Scientist: The target is the PTS glucose transporter subunit IIA from Verrucomicrobiota.

Its sequence is: MVEEDMLVSDLLSPEQIKLELTSTTRLEAIYEVALLLEHHPCVVELQSFYQAVVARERLQSTYVGEGVAFPHARTDFVKDMVIAVGRSSQGIYFGDAERKVSLIFLLGTPKRLTSHYLALVGGLARLVKDTTVRTQLIQAPTAERFIAVLEEAEKRI

The starting nanobody, numbered sequentially along its chain, is: EVQLVESGGGLVQPGGSLRLSCAASGRTSDIILNGWFRQAPGQEREFVALILVDGAFRDYSDSAKGRFTISRDNAKNTVYLQMNSLKPEDTGVYFCAAFQGGRLLSIYWGQGTQVTVSS

Here is the predicted structure of the unmutated complex.
Amino acid sequence: MVEEDMLVSDLLSPEQIKLELTSTTRLEAIYEVALLLEHHPCVVELQSFYQAVVARERLQSTYVGEGVAFPHARTDFVKDMVIAVGRSSQGIYFGDAERKVSLIFLLGTPKRLTSHYLALVGGLARLVKDTTVRTQLIQAPTAERFIAVLEEAEKRI
Amino acid sequence: EVQLVESGGGLVQPGGSLRLSCAASGRTSDIILNGWFRQAPGQEREFVALILVDGAFRDYSDSAKGRFTISRDNAKNTVYLQMNSLKPEDTGVYFCAAFQGGRLLSIYWGQGTQVTVSS
């Protein structure tokens, strides 16, 4: 069975990306990224969405390796899938003291979109675990270039 | 191109355990992620668990957290769902899913295995 094609880059605009996070702790950094969605039309209530993400993160770290984390919530405090991105050159500790994160992809998925959740996580993981793509994301000088890297990588695959 | 075969379902008493297996065959090298879903009678299919094939990331539904464990044997192309402390509300058909990356995103489904939790 083939699901509808979905590009991660289609869910992003430049105001949903912060290329230099100032926070150094996990929950502060997640909040800093969540604020990028404060006025997003699909976010029903930002603070409730953030608390759902925190609740999920406290159960088990969303560090996925390679300096990347996917803090997320499956929650109806978002009306549709949303993404916000934060990048940190200094690194953010996620979980244990040795886990430094350079890229945070904050994800929101309404509960009704169950198979889309698999597609979002799988698609994003494929992109960020590619060393060439990840290096280009770390080096992107603008949010627009960051999005273009994702879009170009998705279309090549 | 990918075939998924579930096994391990059955009838179990509340508080019991089951281990579901899902063997993948065919073009398995492009599988990025596996998942388990379930569907109870009169309900929509719901997410239970997912795992990236490198094992670095797992996620669970609220109802599964703390009781179910997803794992993968990469040498056998098999994903497992260990279900402990089963409750009657866990009754349903459990479907294995494989997400295969490419230009078009593809999700492959098994035919499902019945899990019934009743005294």

Colleague: None of these binders has been made or tested, so every structure and binding effect is a prediction.

Scientist: What happens with leucine in place of Asp59, aspartate in place of Phe99, tryptophan in place of Gly102 and leucine in place of Ile107? Asp59 forms a salt bridge with target Arg56 and hydrogen bonds with His72 and Tyr117. Phe99 rests on target Ala119 and Gly122, and the other two only graze the surface.

Colleague: The predicted effect is strongly negative, and no reliable binding arrangement emerges. Losing Asp59's polar network and putting a charge against a nonpolar patch are both plausible causes.

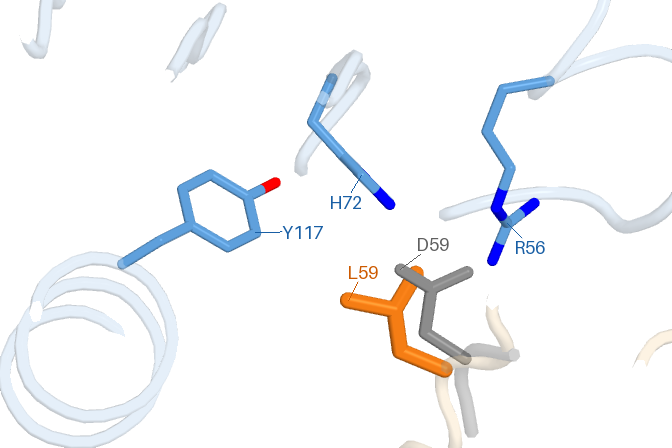
Leucine in place of Asp59 near target Arg56, His72 and Tyr117, with the old side chain gray, the new one orange and the target blue. The close-ups each come from a single predicted structure, whose polar contacts are dashed; only those that persist from model to model count as bonds in the text.

Scientist: Back on the starting design, what about valine in place of Ile32, asparagine in place of Asp54 and isoleucine in place of Ser106? Ile32 lies against target Gly122 and Arg126, Asp54 pairs with Lys129, and Ser106 has no lasting contact.

Colleague: This variant is predicted to bind more weakly. Val32 keeps the same partners, Asn54 trades the salt bridge for a hydrogen bond to target Val64's backbone, and Ile106 reaches Met1. The smaller valine may fit less snugly, but the contacts don't single out a cause.

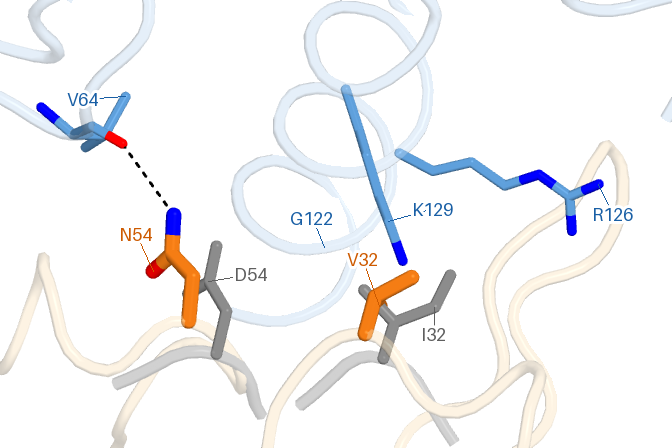
Valine in place of Ile32 and asparagine in place of Asp54, with target Val64, Gly122, Arg126 and Lys129.

Scientist: And in CDR3, proline in place of Leu104, arginine in place of Ser106 and threonine in place of Ile107? Leu104 brushes target Asp5, Ile107 brushes Val2 and Ser115, and Ser106 is free.

Colleague: That is a better predicted binder and becomes the current lead. Arg106 meets target Val2, Thr107 lightly touches the first few target residues, and the binder's Leu105 gains Arg126. Pro104 has no regular partner but may stiffen the loop, and arginine plausibly suits the target's acidic N-terminus.

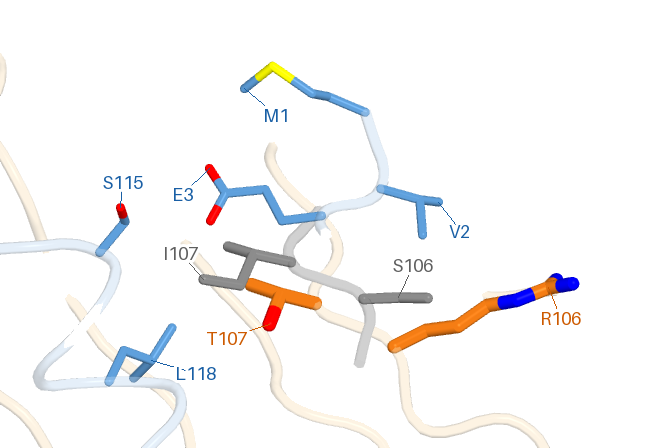
Threonine in place of Ile107 and arginine in place of Ser106, with target Met1, Val2, Glu3, Ser115 and Leu118.

Scientist: From there, take lysine in place of Phe99, glycine in place of Arg103 and phenylalanine in place of Thr107. Phe99 covers target Ala119, Gly122 and Gly123, Arg103 hydrogen bonds to Arg156's backbone, and Thr107 makes only light contact.

Colleague: The variant is expected to be a much weaker binder. Phe107 reaches target Leu118, but Lys99 hardly engages the helix and Gly103 loses the hydrogen bond. That nonpolar stretch of helix probably offers a charged residue nothing to pair with.

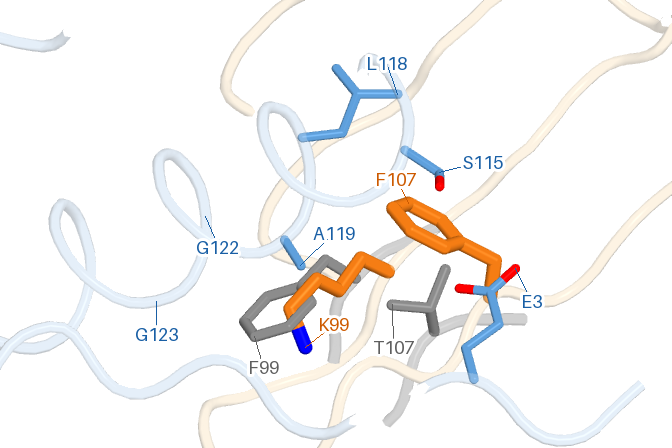
Phenylalanine in place of Thr107 and lysine in place of Phe99, with target Glu3, Ser115, Leu118, Ala119, Gly122 and Gly123.

Scientist: How about tyrosine in place of Leu50, leucine in place of Phe57 and glycine in place of Arg106? Leu50 touches target Tyr117 and Val121, Phe57 touches Thr62, Val64, His72 and Val121, and Arg106 touches Val2.

Colleague: The predicted effect is about neutral, so the current lead stays. The binder shifts, with Tyr50 on target Leu118, Leu57 against Thr62, Val64, Phe70 and His72, and Gly106 out of contact. Gains and losses may cancel.

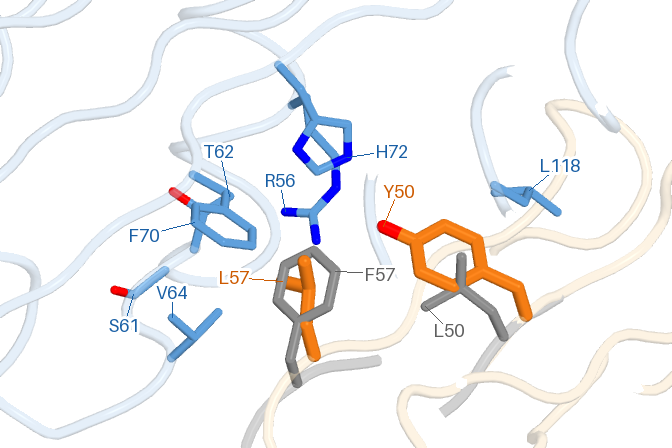
Leucine in place of Phe57 and tyrosine in place of Leu50, with target Arg56, Ser61, Thr62, Val64, Phe70, His72 and Leu118.

Scientist: Consider valine in place of Leu33, phenylalanine in place of Val53, asparagine in place of Asp54 and valine in place of Phe99. Leu33 sits on target Leu118, Val121 and Gly122, and Phe99 on Ala119, Gly122 and Gly123. Val53 has no regular partner, and Asp54 pairs with Lys129.

Colleague: Together they are predicted to bind more tightly, and all four enter the current lead. Both valines contact target Leu118, Phe53 lies along Lys129, and Asn54 bonds to Val64's backbone. The binder's Ile32 also gains Ala125, and its Asp62 forms a salt bridge with Lys111. Smaller nonpolar side chains may let the helix settle closer, though no substitution can be credited alone.

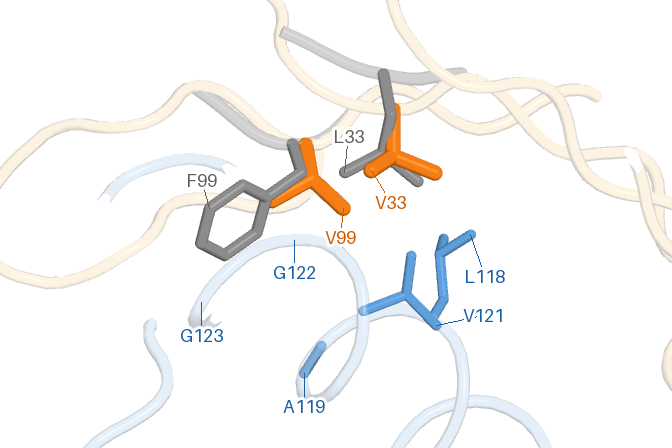
Valine in place of both Leu33 and Phe99, with target Leu118, Ala119, Val121, Gly122 and Gly123.

Scientist: What of glycine in place of Asn34, serine in place of Leu52 and isoleucine in place of Thr107? Asn34 grazes target Leu118, Leu52 contacts Val64 and Ala125, and Thr107 now makes a backbone hydrogen bond with Val2.

Colleague: It is a far poorer predicted binder. Ile107 keeps that bond and adds contact with target Val2, Glu4 and Ser115, but Gly34 loses touch and Ser52 scarcely reaches Ala125. Serine is probably too small and polar to fill leucine's space.

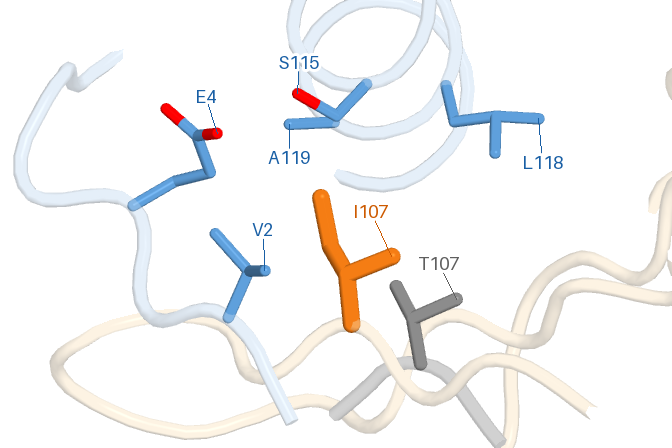
Isoleucine in place of Thr107, with target Val2, Glu4, Ser115, Leu118 and Ala119.

Scientist: And just leucine in place of Ala56, which only skims target Tyr63 and Val64?

Colleague: The predicted effect is positive, making this the current lead. Leu56 nestles against target Val64, probably burying nonpolar surface that alanine cannot reach. Farther away, the binder's Leu105 gains contact with target Glu4, and Thr107 hydrogen bonds to it.

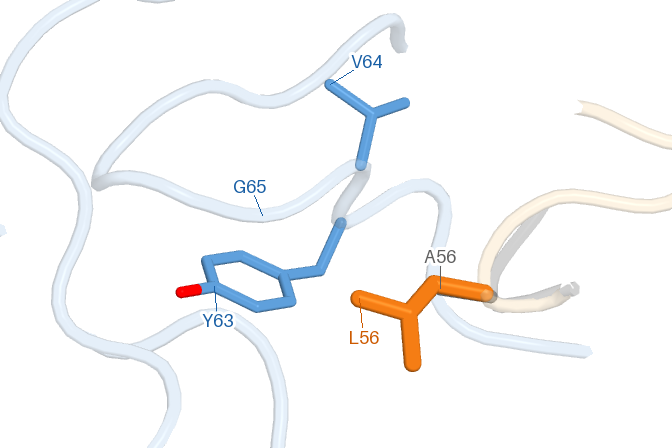
Leucine in place of Ala56, with target Tyr63, Val64 and Gly65.

Scientist: What about isoleucine in place of Asn54, whose amide bonds to target Val64's backbone?

Colleague: That alone gives a much weaker expected binder. Ile54 rests on target Lys129, and the binder's Phe53 loses its contact there. Isoleucine's side chain cannot form the hydrogen bond, which likely helps hold CDR2 in position.

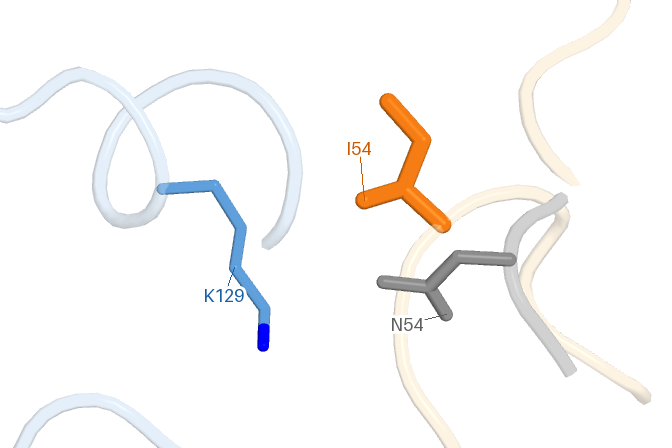
Isoleucine in place of Asn54 near target Lys129, with the earlier binder superimposed on the new pose.

Scientist: Suppose we have valine in place of Ile32, leucine in place of Val33, valine in place of Phe53 and alanine in place of Gly101. Ile32 spans target Gly122, Ala125 and Arg126, Val33 contacts Leu118 and Gly122, Phe53 covers Lys129, and Gly101 brushes Arg126.

Colleague: This is predicted to bind far more weakly. Leu33 keeps the same partners and Ala101 meets target Arg126, but Val32 retains only Gly122 and Val53 loses Lys129. Shortening positions 32 and 53 probably leaves that end of the helix poorly covered.

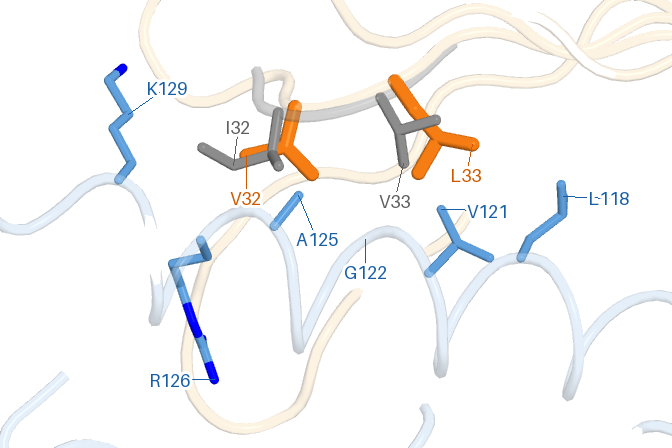
Valine in place of Ile32 and leucine in place of Val33, with target Leu118, Val121, Gly122, Ala125, Arg126 and Lys129.

Scientist: How do phenylalanine in place of Leu105, phenylalanine in place of Arg106 and serine in place of Thr107 fare? Leu105 contacts target Glu4, Gly123 and Arg126 and bonds backbone to backbone with Glu4. Arg106 touches Met1 and pairs with Glu3, while Thr107 hydrogen bonds with Val2 and Glu4.

Colleague: The predicted effect is large and negative. Ser107 keeps both bonds, and Phe106 lies on the target's N-terminus without the salt bridge. Phe105 keeps its backbone bond but now rests on Arg126 and Glu154, and the binder's Gly102 loses a hydrogen bond to Arg126. Lost charge pairing and a crowded loop could both contribute.

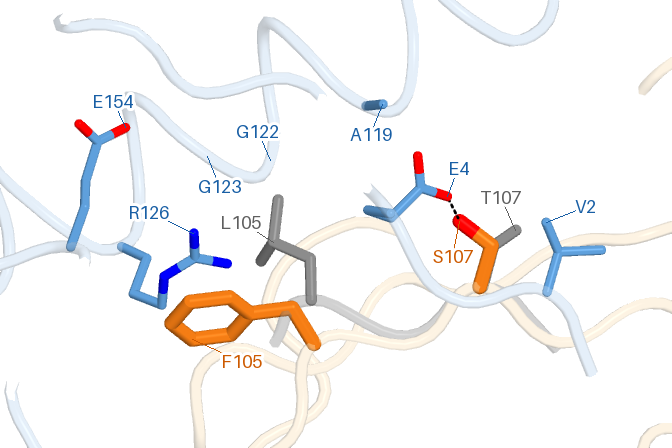
Phenylalanine in place of Leu105 and serine in place of Thr107, with target Val2, Glu4, Ala119, Gly122, Gly123, Arg126 and Glu154.

Scientist: What if phenylalanine in place of Leu105 comes with leucine in place of Asn54 and phenylalanine in place of Leu56? Leu105 has the contacts just described, while Asn54 and Leu56 both engage target Val64.

Colleague: That makes a poorer predicted binder. Leu54 touches target Gly65 without the hydrogen bond, Phe56 covers Tyr63 and Val64, and Phe105 adds Gly122. The binder's Gly102 again loses its bond to Arg126, so the extra packing may not repay the lost hydrogen bonds.

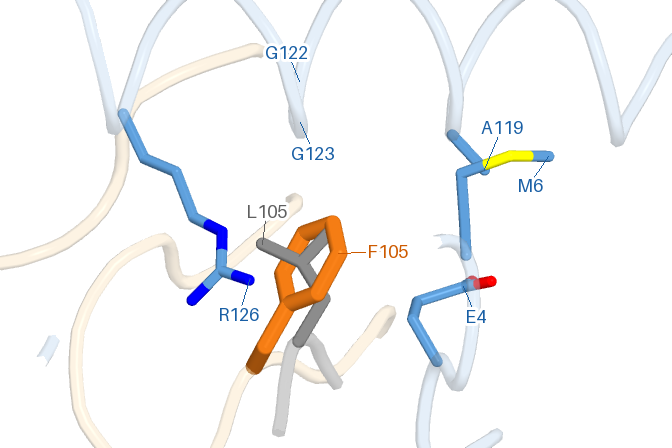
Phenylalanine in place of Leu105, with target Glu4, Met6, Ala119, Gly122, Gly123 and Arg126.

Scientist: Take tyrosine in place of Ile32, glutamate in place of Leu56 and threonine in place of Phe57. Ile32 lies along the helix, Leu56 on target Val64, and Phe57 against Thr62, Val64, Phe70 and His72.

Colleague: It is expected to be a weaker binder. Tyr32 extends to target Lys129, Glu56 forms a salt bridge with target Arg99, and Thr57 bonds to Tyr63's backbone. But Thr57 keeps only Val64 as a packing partner, and the binder's Asn54 loses its hydrogen bond. The new polar contacts seem not to replace the nonpolar cover.

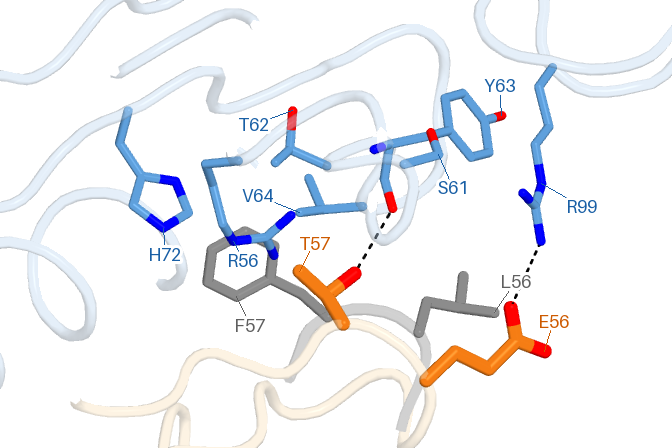
Threonine in place of Phe57 and glutamate in place of Leu56, with target Arg56, Ser61, Thr62, Tyr63, Val64, His72 and Arg99.

Scientist: And serine in place of Gly35, arginine in place of Leu52 and phenylalanine in place of Tyr108? Gly35 grazes target Leu118, Leu52 contacts Val64 and Ala125, and Tyr108 touches Met1.

Colleague: The variant is predicted to bind much more weakly, and it docks differently. Ser35 bonds to target Pro41's backbone, Arg52 pairs with Asp80 while close to the like-charged Arg112, and Phe108 is out of contact. A long, charged side chain probably cannot occupy Leu52's nonpolar site.

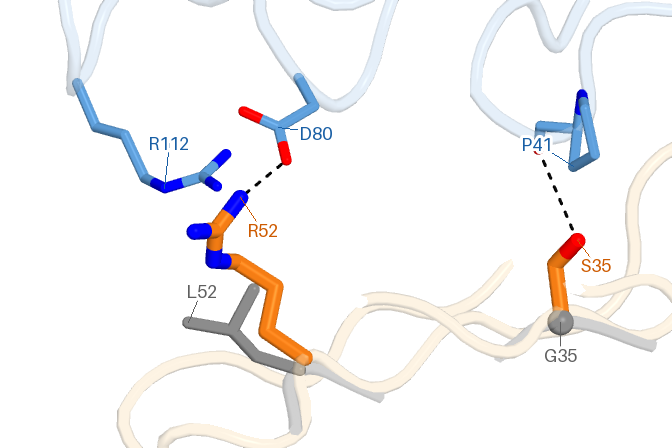
Arginine in place of Leu52 and serine in place of Gly35 near target Pro41, Asp80 and Arg112, with the earlier binder superimposed on the new pose.

Scientist: What about tyrosine in place of Asn34, isoleucine in place of Phe53, valine in place of Leu105 and aspartate in place of Arg106? Asn34 skims target Leu118, Phe53 covers Lys129, Leu105 spans Glu4, Gly123 and Arg126, and Arg106 engages Met1 and Glu3.

Colleague: The predicted effect is negative. Tyr34 still only skims the surface, Ile53 and Asp106 lose their partners, and Val105 holds only target Glu4. Shorter side chains apparently fall short, and aspartate may be repelled by the acidic N-terminus.

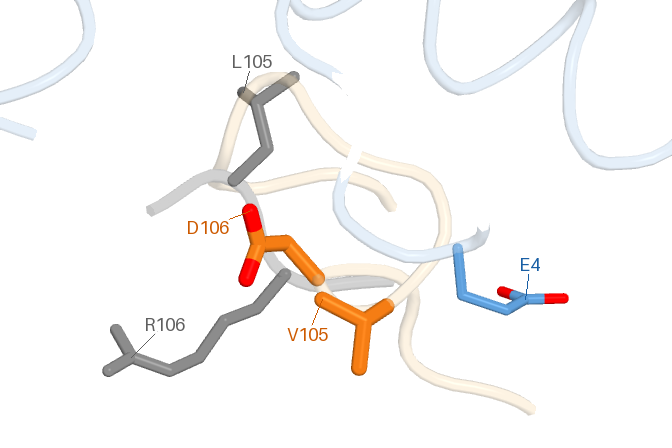
Valine in place of Leu105 and aspartate in place of Arg106 near target Glu4, with the earlier binder superimposed on the new pose.

Scientist: How about tryptophan in place of Phe53, leucine in place of Asn54 and lysine in place of Arg103? Phe53 covers target Lys129, and Asn54 bonds to Val64. Arg103 lies along Lys155, Arg156 and Ile157, bonding to Arg156's backbone.

Colleague: This is a poorer predicted binder. Trp53 adds target Val64 and Ala125, Leu54 touches Gly65 and Glu66, and Lys103 bonds to the backbones of Lys155 and Ile157. However, Asn54's hydrogen bond is gone and the binder's Leu50 loses target Leu118 and Val121, suggesting that CDR2 sits less well.

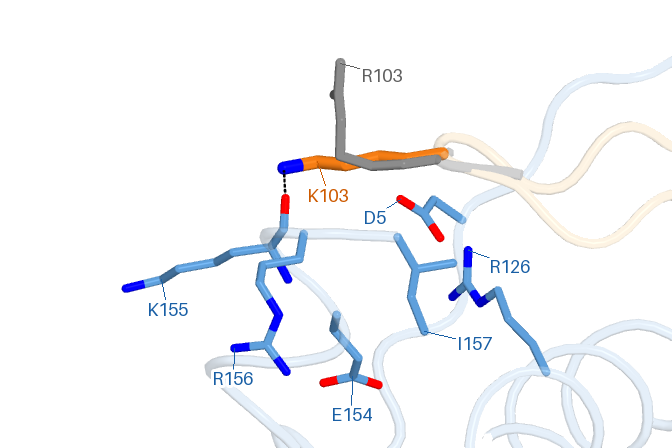
Lysine in place of Arg103, with target Asp5, Arg126, Glu154, Lys155, Arg156 and Ile157.

Scientist: Which design comes out best overall?

Colleague: The one that gains Leu56, on top of Val33, Phe53, Asn54, Val99, Pro104, Arg106 and Thr107. It is predicted to bind far more tightly than the starting design, with a confidently modelled interface.

Its sequence is: EVQLVESGGGLVQPGGSLRLSCAASGRTSDIIVNGWFRQAPGQEREFVALILFNGLFRDYSDSAKGRFTISRDNAKNTVYLQMNSLKPEDTGVYFCAAVQGGRPLRTYWGQGTQVTVSS

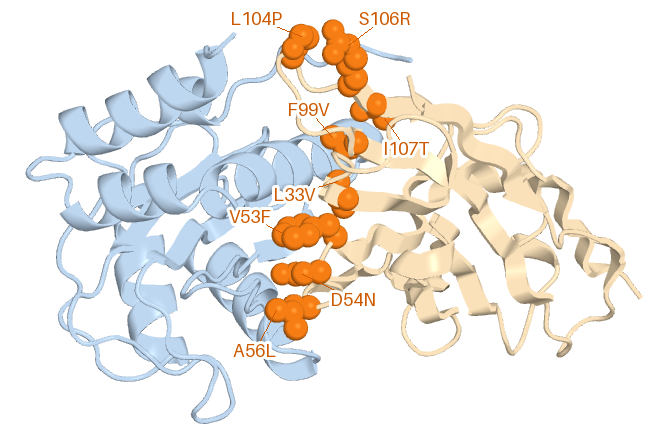
The whole final complex, with the target pale blue, the binder pale orange and side chains that differ from the start as orange spheres.

Scientist: So what does this target want from a binder?

Colleague: The predictions favor nonpolar cover along the target helix from Thr114 to Lys129. The binder supplies it with Ile32, valines at 33 and 99, framework Phe37 and Phe47, Leu50, Leu52 and an aromatic ring at 53. Around target Val64, they favor nonpolar side chains at 56 and 57 beside a hydrogen-bonding asparagine at 54. The binder's Asp59 adds a polar anchor to target Arg56, His72 and Tyr117.

In CDR3, the favored arrangement has Arg103 along the target's C-terminus, with Leu105, Arg106 and Thr107 meeting its N-terminus through backbone bonds and charge pairing.

The predictions argue against a nonpolar residue at 54, a charge at 99, a polar or charged residue at 52, and shrinking or enlarging 32 or 105. Only leucine at 56 and isoleucine at 54 are assessed alone, so the other preferences are inferred from combined substitutions.